Scientist: The target is a phage tail assembly protein from Aestuariivirga sp., with the sequence MTDTARVKLVRPFRVEERMITEVTIRRPKVRDLRALEKVREPGVTELDQSIAMTATLCDLSTEAMDEMDAADFAAVSVVLGSFLPKAPA

The starting minibinder is SEEEVYSAEGVIADMKRIAEEILDELDPNDPDGRIVKEFLEKEGMSKEKAVRKLEKYLPYVAVYQGPMKDPEMRALDALYNLVRRRRQ

Backbone model:
Amino acid sequence: MTDTARVKLVRPFRVEERMITEVTIRRPKVRDLRALEKVREPGVTELDQSIAMTATLCDLSTEAMDEMDAADFAAVSVVLGSFLPKAPA
Amino acid sequence: SEEEVYSAEGVIADMKRIAEEILDELDPNDPDGRIVKEFLEKEGMSKEKAVRKLEKYLPYVAVYQGPMKDPEMRALDALYNLVRRRRQ
């Protein structure tokens, strides 16, 4: 069983004093799914929710996520999605 | 394994390749395949454009697990479901 996944970025980026060259994604727990429910507010988009989940599972702030290359974020999303339960019917 | 290692470039290339293979022969018995086929035909969207849009919207369809109301997003979600199942 896979506990984590690492994704090496095409475009590393800097957050404060750190250079982020890869992200480590952990398998979500029920608490993480519950946290997703907490970001459901008027005006919060599907993208905002995806960013929040990704930030949580990669141990990054949402400010850090704002600096990630969009193509790298897409790749991270694919890998993260493999950890998530089946899509709703 | 306990940890898997990916390159972002490789992940996207694999997703695009699988999406292209699926679009070349959509399964009429798969509800997701029907959704994709009908949308592309209605919009006159090329397979190449569909793959580019899937790549653009991967963060929406790969991670977001809620309902999709927009017809284009529903079609991309259906396409991604096909890709995800093929990769498993």
């Amino acid at each position: 069983m896979t506990d984590t996944a690492r994704v090496k970025l095409v475009r590393p980026f800097r957050v404060e004093e750190r250079m982020i060259t890869e992200v480590t994604i952990r398998r979500p727990k029920v608490r993480d799914l519950r946290a997703l429910e907490k970001v459901r507010e008027p005006g919060v988009t599907e993208l905002d929710q995806s960013i929040a989940m990704t930030a949580t599972l990669c141990d990054l702030s949402t400010e850090a996520m704002d600096e990630m290359d969009a193509a790298d974020f897409a790749a991270v999303s694919v890998v993260l999605g493999s950890f998530l339960p089946k899509a709703p019917a | 394994s306990e940890e898997e290692v990916y390159s972002a470039e490789g992940v996207i290339a694999d997703m695009k390749r699988i999406a292209e293979e699926i679009l070349d022969e959509l399964d009429p018995n798969d509800p997701d395949g029907r959704i994709v086929k009908e949308f592309l035909e209605k919009e006159g969207m090329s397979k190449e454009k569909a793959v580019r849009k899937l790549e653009k919207y991967l963060p929406y369809v790969a991670v977001y697990q809620g309902p999709m109301k927009d017809p284009e997003m529903r079609a991309l979600d259906a396409l991604y479901n096909l890709v995800r199942r093929r990769r498993q």

Colleague: All the structures and binding effects here are computed, and none is measured.

Scientist: What impact does the binder edit Y6F have on binding strength?

Colleague: Predicted strength is essentially unaffected. On the binder's strand, either ring rests against target A5 and V79, while the backbone hydrogen-bonds to target R6 and K8. The hydroxyl appears dispensable. The starting sequence remains the working design, to which each edit is made.

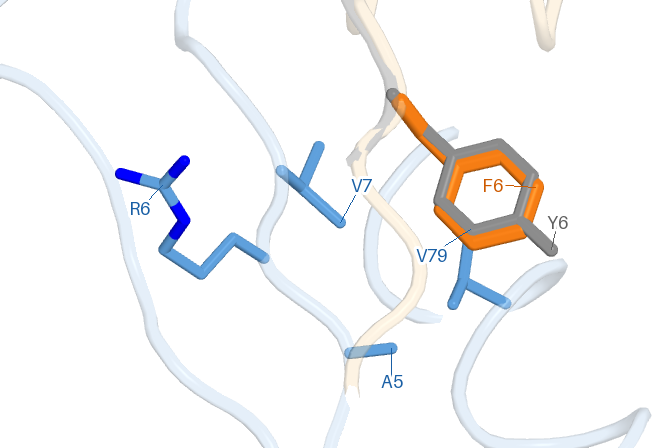
Y6F is shown with the old side chain in gray, the new one in orange, and target A5, R6, V7 and V79 in blue. Only one of the repeated predictions is pictured each time, with dashes for its possible hydrogen bonds; the text goes by what most predictions agree on, which may be fewer bonds.

Scientist: If the binder carried E2L, would binding get stronger?

Colleague: No, it is expected to stay about the same. Leucine in this loop removes a negative charge near target D3, touches target M1 and keeps the backbone hydrogen bonds to target D3 and T4. That looks favorable but brings no clear gain, so E2 stays.

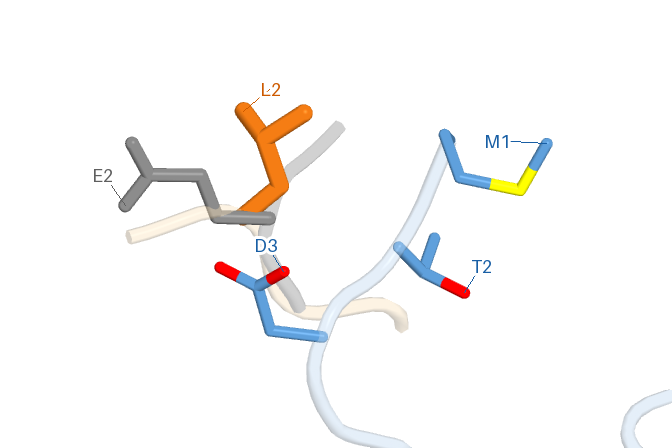
E2L is shown with target M1, T2 and D3.

Scientist: Does the V63Y mutant show enhanced affinity over the working design?

Colleague: No, predicted affinity is comparable. V63, in the binder's third helix, nestles among target S50, M53, S77 and L80. Tyrosine keeps those neighbors, reaches target L84, and hydrogen-bonds to target T54 and the S50 backbone. The site seems to have spare room without rewarding its use, and valine stays.

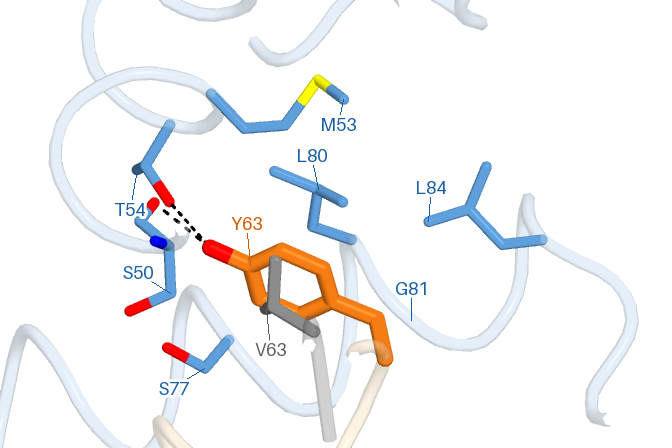
V63Y is shown among target S50, M53, T54, S77, L80 and L84.

Scientist: What is your verdict on Y60F: a help, a hindrance or neither?

Colleague: Neither, by prediction. Binder Y60, also in the third helix, lies against target E46 and L47. Phenylalanine keeps only E46, and binder V63 loses touch with target M53. The hydroxyl apparently contributes little, and the edit is set aside.

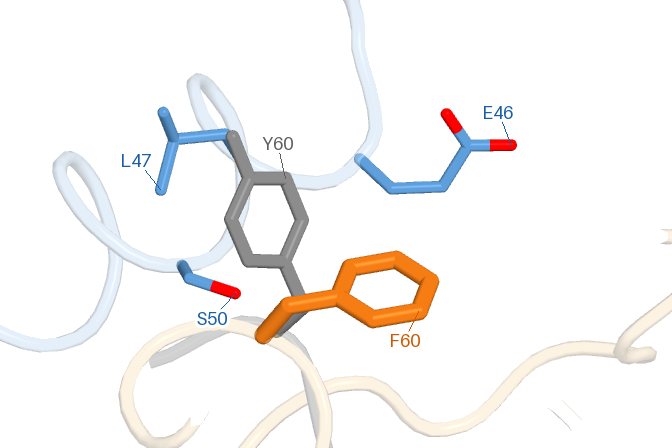
Y60F is shown beside target E46, L47 and S50.

Scientist: Does E3D weaken or strengthen binding?

Colleague: Neither; modelled binding is steady. Binder loop residue E3 forms a salt bridge with target R6 and a hydrogen bond to target T4. The shorter aspartate hardly reaches either, and nearby backbone bonds to target D3 and T4 disappear, while binder V5 meets target K8. E3 stays, though its contacts seem expendable.

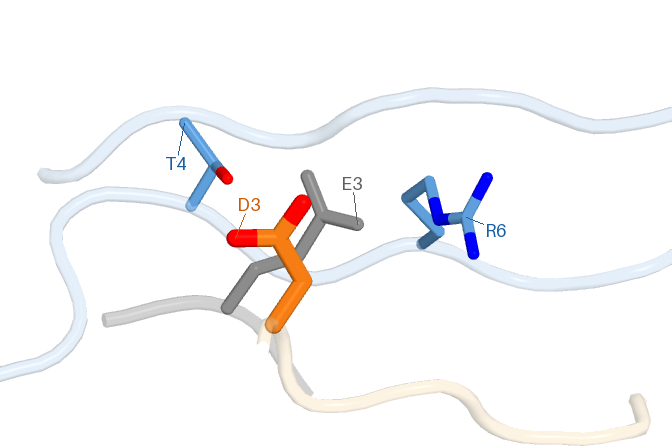
E3D is shown with target T4 and R6.

Scientist: Is binding preserved, improved or reduced following V5L?

Colleague: Preserved, in the prediction. Valine on the binder's strand only grazes target R6 and K8, whereas leucine leans on R6. Extra contact with a flexible, charged side chain is probably worth little, and the working design is unchanged.

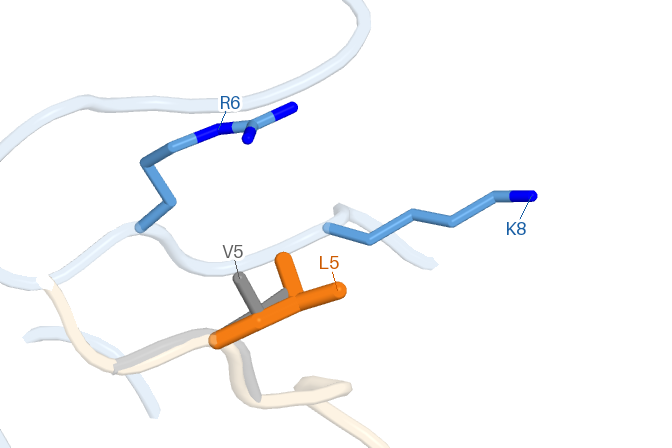
V5L is shown with target R6 and K8.

Scientist: How does A8M affect binding strength?

Colleague: Predicted strength falls sharply. A8, in the binder's first helix, sits against target D72 and makes a backbone hydrogen bond with target K8. The mutant has no reliable modelled placement on the target, so its contacts are unknown. Methionine may simply be too large for such a close approach. Alanine stays.

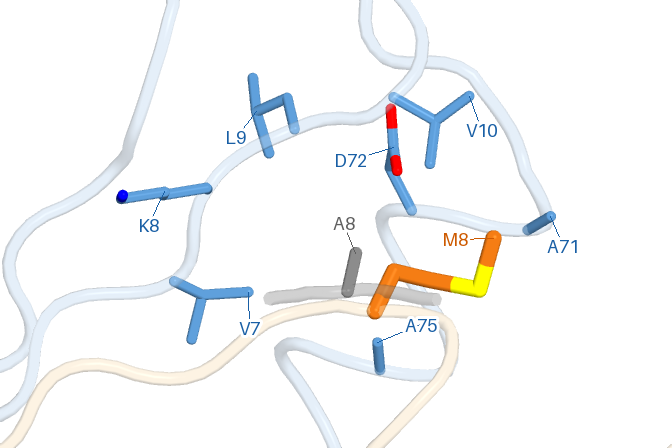
A8M is shown with target V7, K8, L9, V10, A71, D72 and A75.

Scientist: Would the binder hold more tightly with E4K?

Colleague: No, computed binding stays about level. Lysine on the strand gives up glutamate's contacts with target T2 and its backbone bond to target T4, but retains the one to target R6. Binder E2 loses its bond to target D3, while binder V5 settles against target R6 and K8, perhaps compensating. E4 stays.

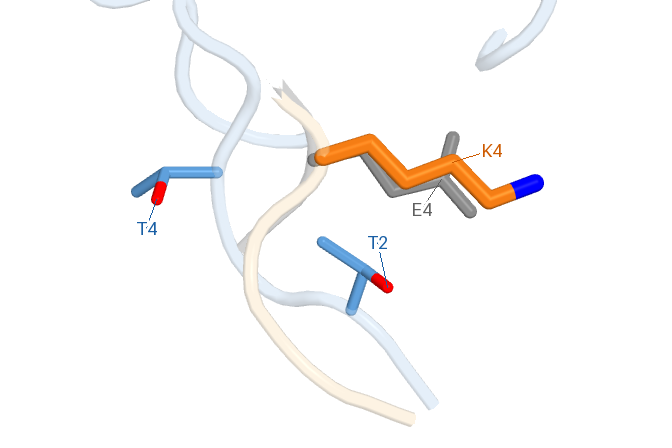
E4K is shown beside target T2 and T4.

Scientist: Is affinity enhanced in the S7Q mutant?

Colleague: No, it is predicted to be comparable. Serine on the binder's strand scarcely meets target V7 and K8, while glutamine lies along K8. Binder V5 and Q65 also gain contacts, and binder E2 loses its bond to target D3. These shifts seem to amount to little, so serine stays.

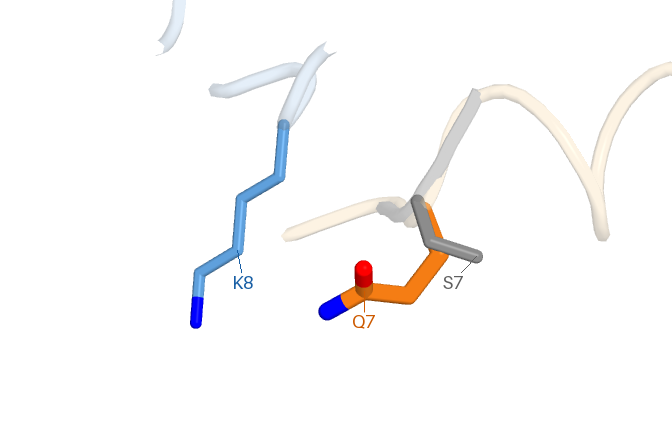
S7Q is shown with target K8.

Scientist: Would you call V11I a help, a hindrance or neither?

Colleague: A hindrance to predicted binding. V11, in the binder's first helix, fits against target A75, V78 and V79. Isoleucine keeps these and adds target V7, but binder residues 2 to 4 lose hydrogen bonds to target D3 and T4. Similar losses are tolerated with E3D, so crowding by the larger side chain may be the real cost. Valine stays.

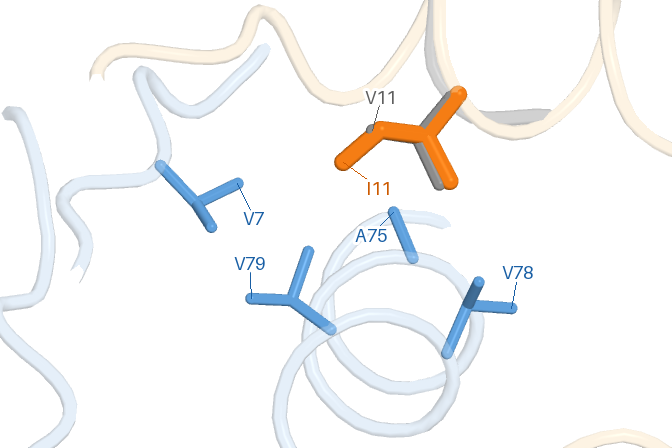
V11I is shown among target V7, A75, V78 and V79.

Scientist: Does Y60R strengthen binding or weaken it?

Colleague: It strengthens predicted binding. Where tyrosine merely rests against target E46 and L47, arginine forms a salt bridge with E46. Binder V5 also gains contact with target K8. Since phenylalanine makes little difference here, pairing with the target's negative charge is the likely benefit. Y60R joins the working design.

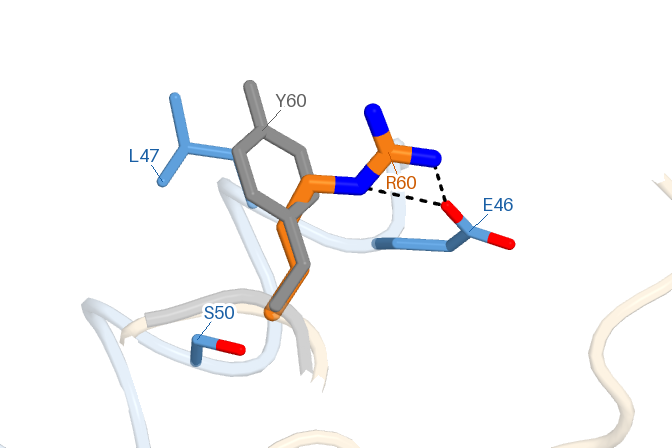
Y60R is shown beside target E46, L47 and S50.

Scientist: After S7E, is binding preserved, improved or reduced?

Colleague: It is expected to be preserved. Glutamate makes fuller contact with target K8 than serine does, but no salt bridge appears despite the opposite charges. As with glutamine, touching that lysine seems insufficient, and the edit is not kept.

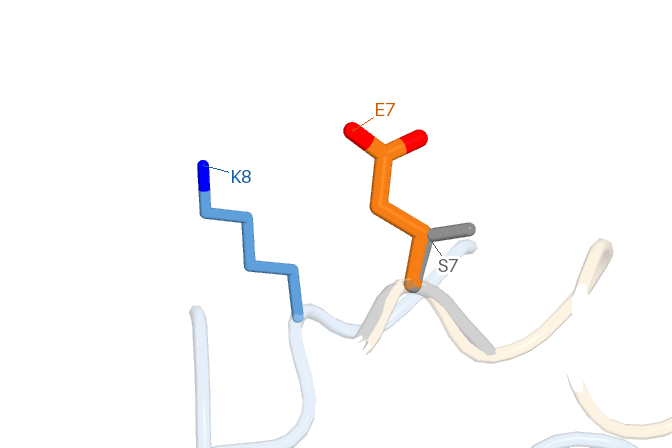
S7E is shown with target K8.

Scientist: What does S1E do to binding strength?

Colleague: Computed strength decreases. Serine at the binder's tip touches and hydrogen-bonds to target D3, whereas glutamate puts a like charge beside it. Binder E2 and E3 lose hydrogen bonds to target D3 and T4, although binder R84 gains contact with target K86. Trading a hydrogen bond for repulsion plausibly explains the drop. Serine stays.

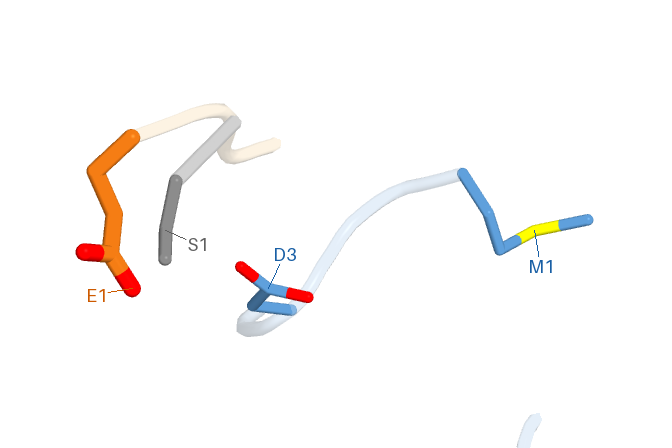
S1E is shown with target M1 and D3.

Scientist: If the binder carried E55I, would it bind more strongly?

Colleague: Yes, it is predicted to. Both side chains, in the third helix, only brush target A74, so direct contacts don't explain it. Elsewhere, binder M15 now meets target V78, and binder Y80 and R84 meet target K86. The effect may be indirect, through how the helices settle. E55I is carried forward with Y60R.

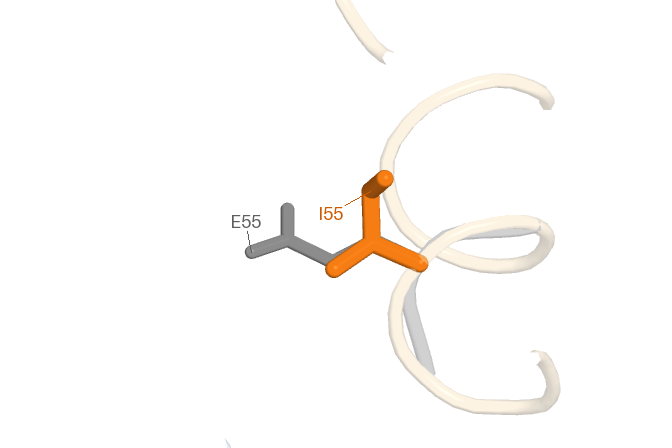
E55I is shown with no target residue close enough to be drawn.

Scientist: Does the Y6M mutant have higher affinity than the working design?

Colleague: No, modelled affinity is similar. Methionine keeps the backbone bonds to target R6 and K8 and the contact with target V79, but loses target A5. Binder E3 and E4 shed some contacts too. Together with Y6F, this suggests that backbone pairing and a sizable hydrophobic side chain suffice. Tyrosine stays.

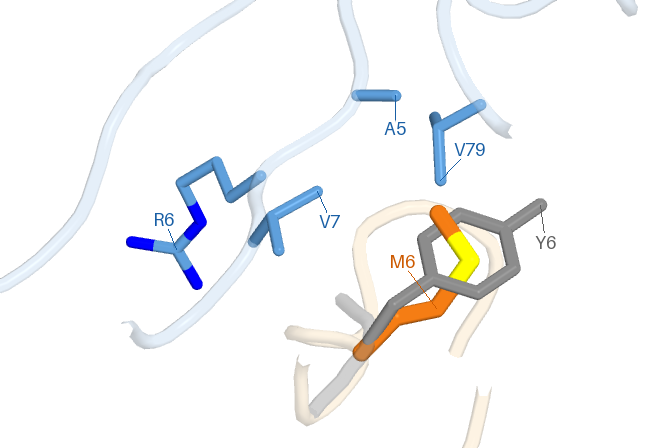
Y6M is shown with target A5, R6, V7 and V79.

Scientist: And your verdict on D77R: help, hindrance or neither?

Colleague: A help, the prediction says. D77, in the binder's fourth helix, forms a salt bridge with target K86. Arginine instead lies along the target's tail at A87 and A89 and hydrogen-bonds to the backbone of P88. Target K86 now pairs with binder D32, though it leaves binder Y80 and sits near the like charge of binder R85. Binder N81 also bonds to the backbone of target A87. This broader hold on the tail probably accounts for the gain, and D77R enters the working design.

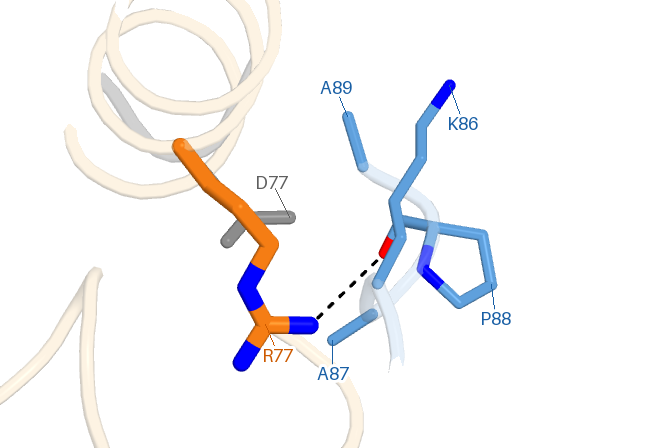
D77R is shown with target K86, A87, P88 and A89.

Scientist: Does R60K weaken or strengthen binding?

Colleague: Neither; it holds steady in the prediction. Lysine keeps the salt bridge with target E46 and leans on that residue, where arginine now leans on target L47. Binder R84 adds a bond to the backbone of target P85. Positive charge again seems to be what counts, and arginine stays.

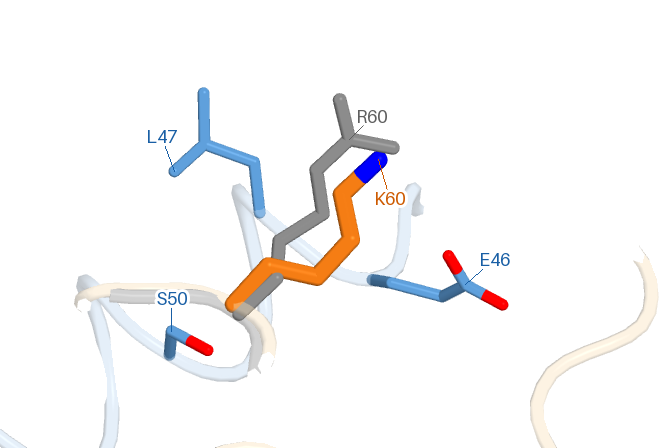
R60K is shown beside target E46, L47 and S50.

Scientist: Is binding preserved, improved or reduced with R74V?

Colleague: Preserved, as computed. Either side chain touches target A89 from the fourth helix, so the charge appears unnecessary. Binder R60 loses contact with target L47, and binder R77 with target A89, at no evident cost. The edit is not kept.

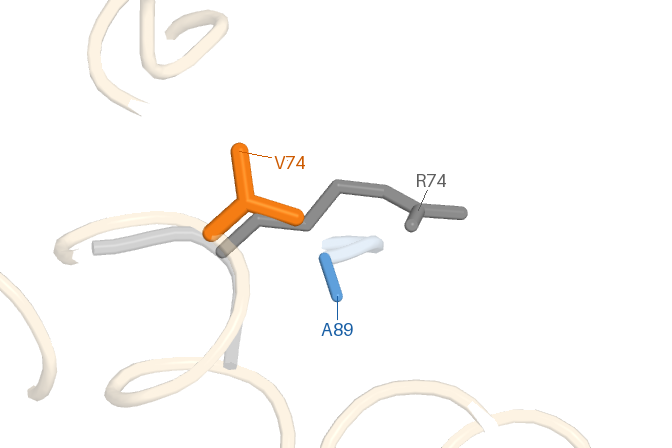
R74V is shown with target A89.

Scientist: Which design comes out best overall?

Colleague: The one with E55I+Y60R+D77R, which is predicted to bind far better than the start and has a confidently modelled interface. Its sequence is SEEEVYSAEGVIADMKRIAEEILDELDPNDPDGRIVKEFLEKEGMSKEKAVRKLIKYLPRVAVYQGPMKDPEMRALRALYNLVRRRRQ

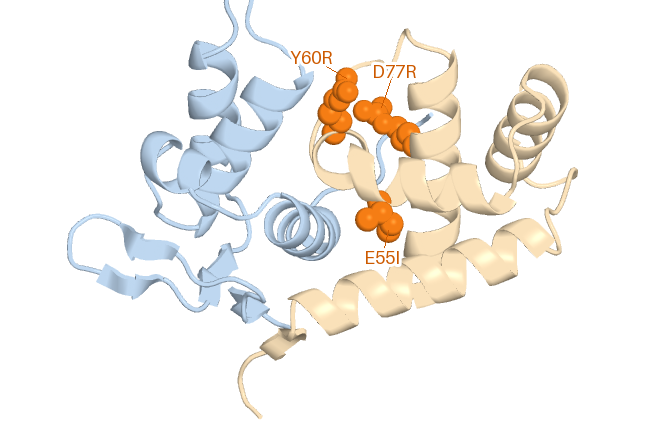
The whole final complex is shown with the target in pale blue, the binder in pale orange, and the side chains changed by E55I+Y60R+D77R as orange spheres.

Scientist: So what does this target want from a binder?

Colleague: The predictions favor backbone pairing from binder positions 4, 6 and 8 to target R6 and K8, alongside a hydrophobic face. Binder V11, I12, M15 and L58 cover the patch formed by target A74, A75, V78 and V79, while binder P59 and V63 sit by target S50 and S77. Around that core, they favor a positive side chain at binder position 60 for target E46, arginine at 77 for the target's tail, and isoleucine at 55, for less certain reasons.

Binder position 6 accepts an aromatic residue or methionine, and 63 accepts valine or tyrosine. The edits tried at 2 to 5, 7 and 74 matter little, so an added contact alone is a poor guide. The predictions argue against a negative charge at binder position 1 beside target D3, extra bulk at 11 and, above all, a long side chain in place of the binder's small A8.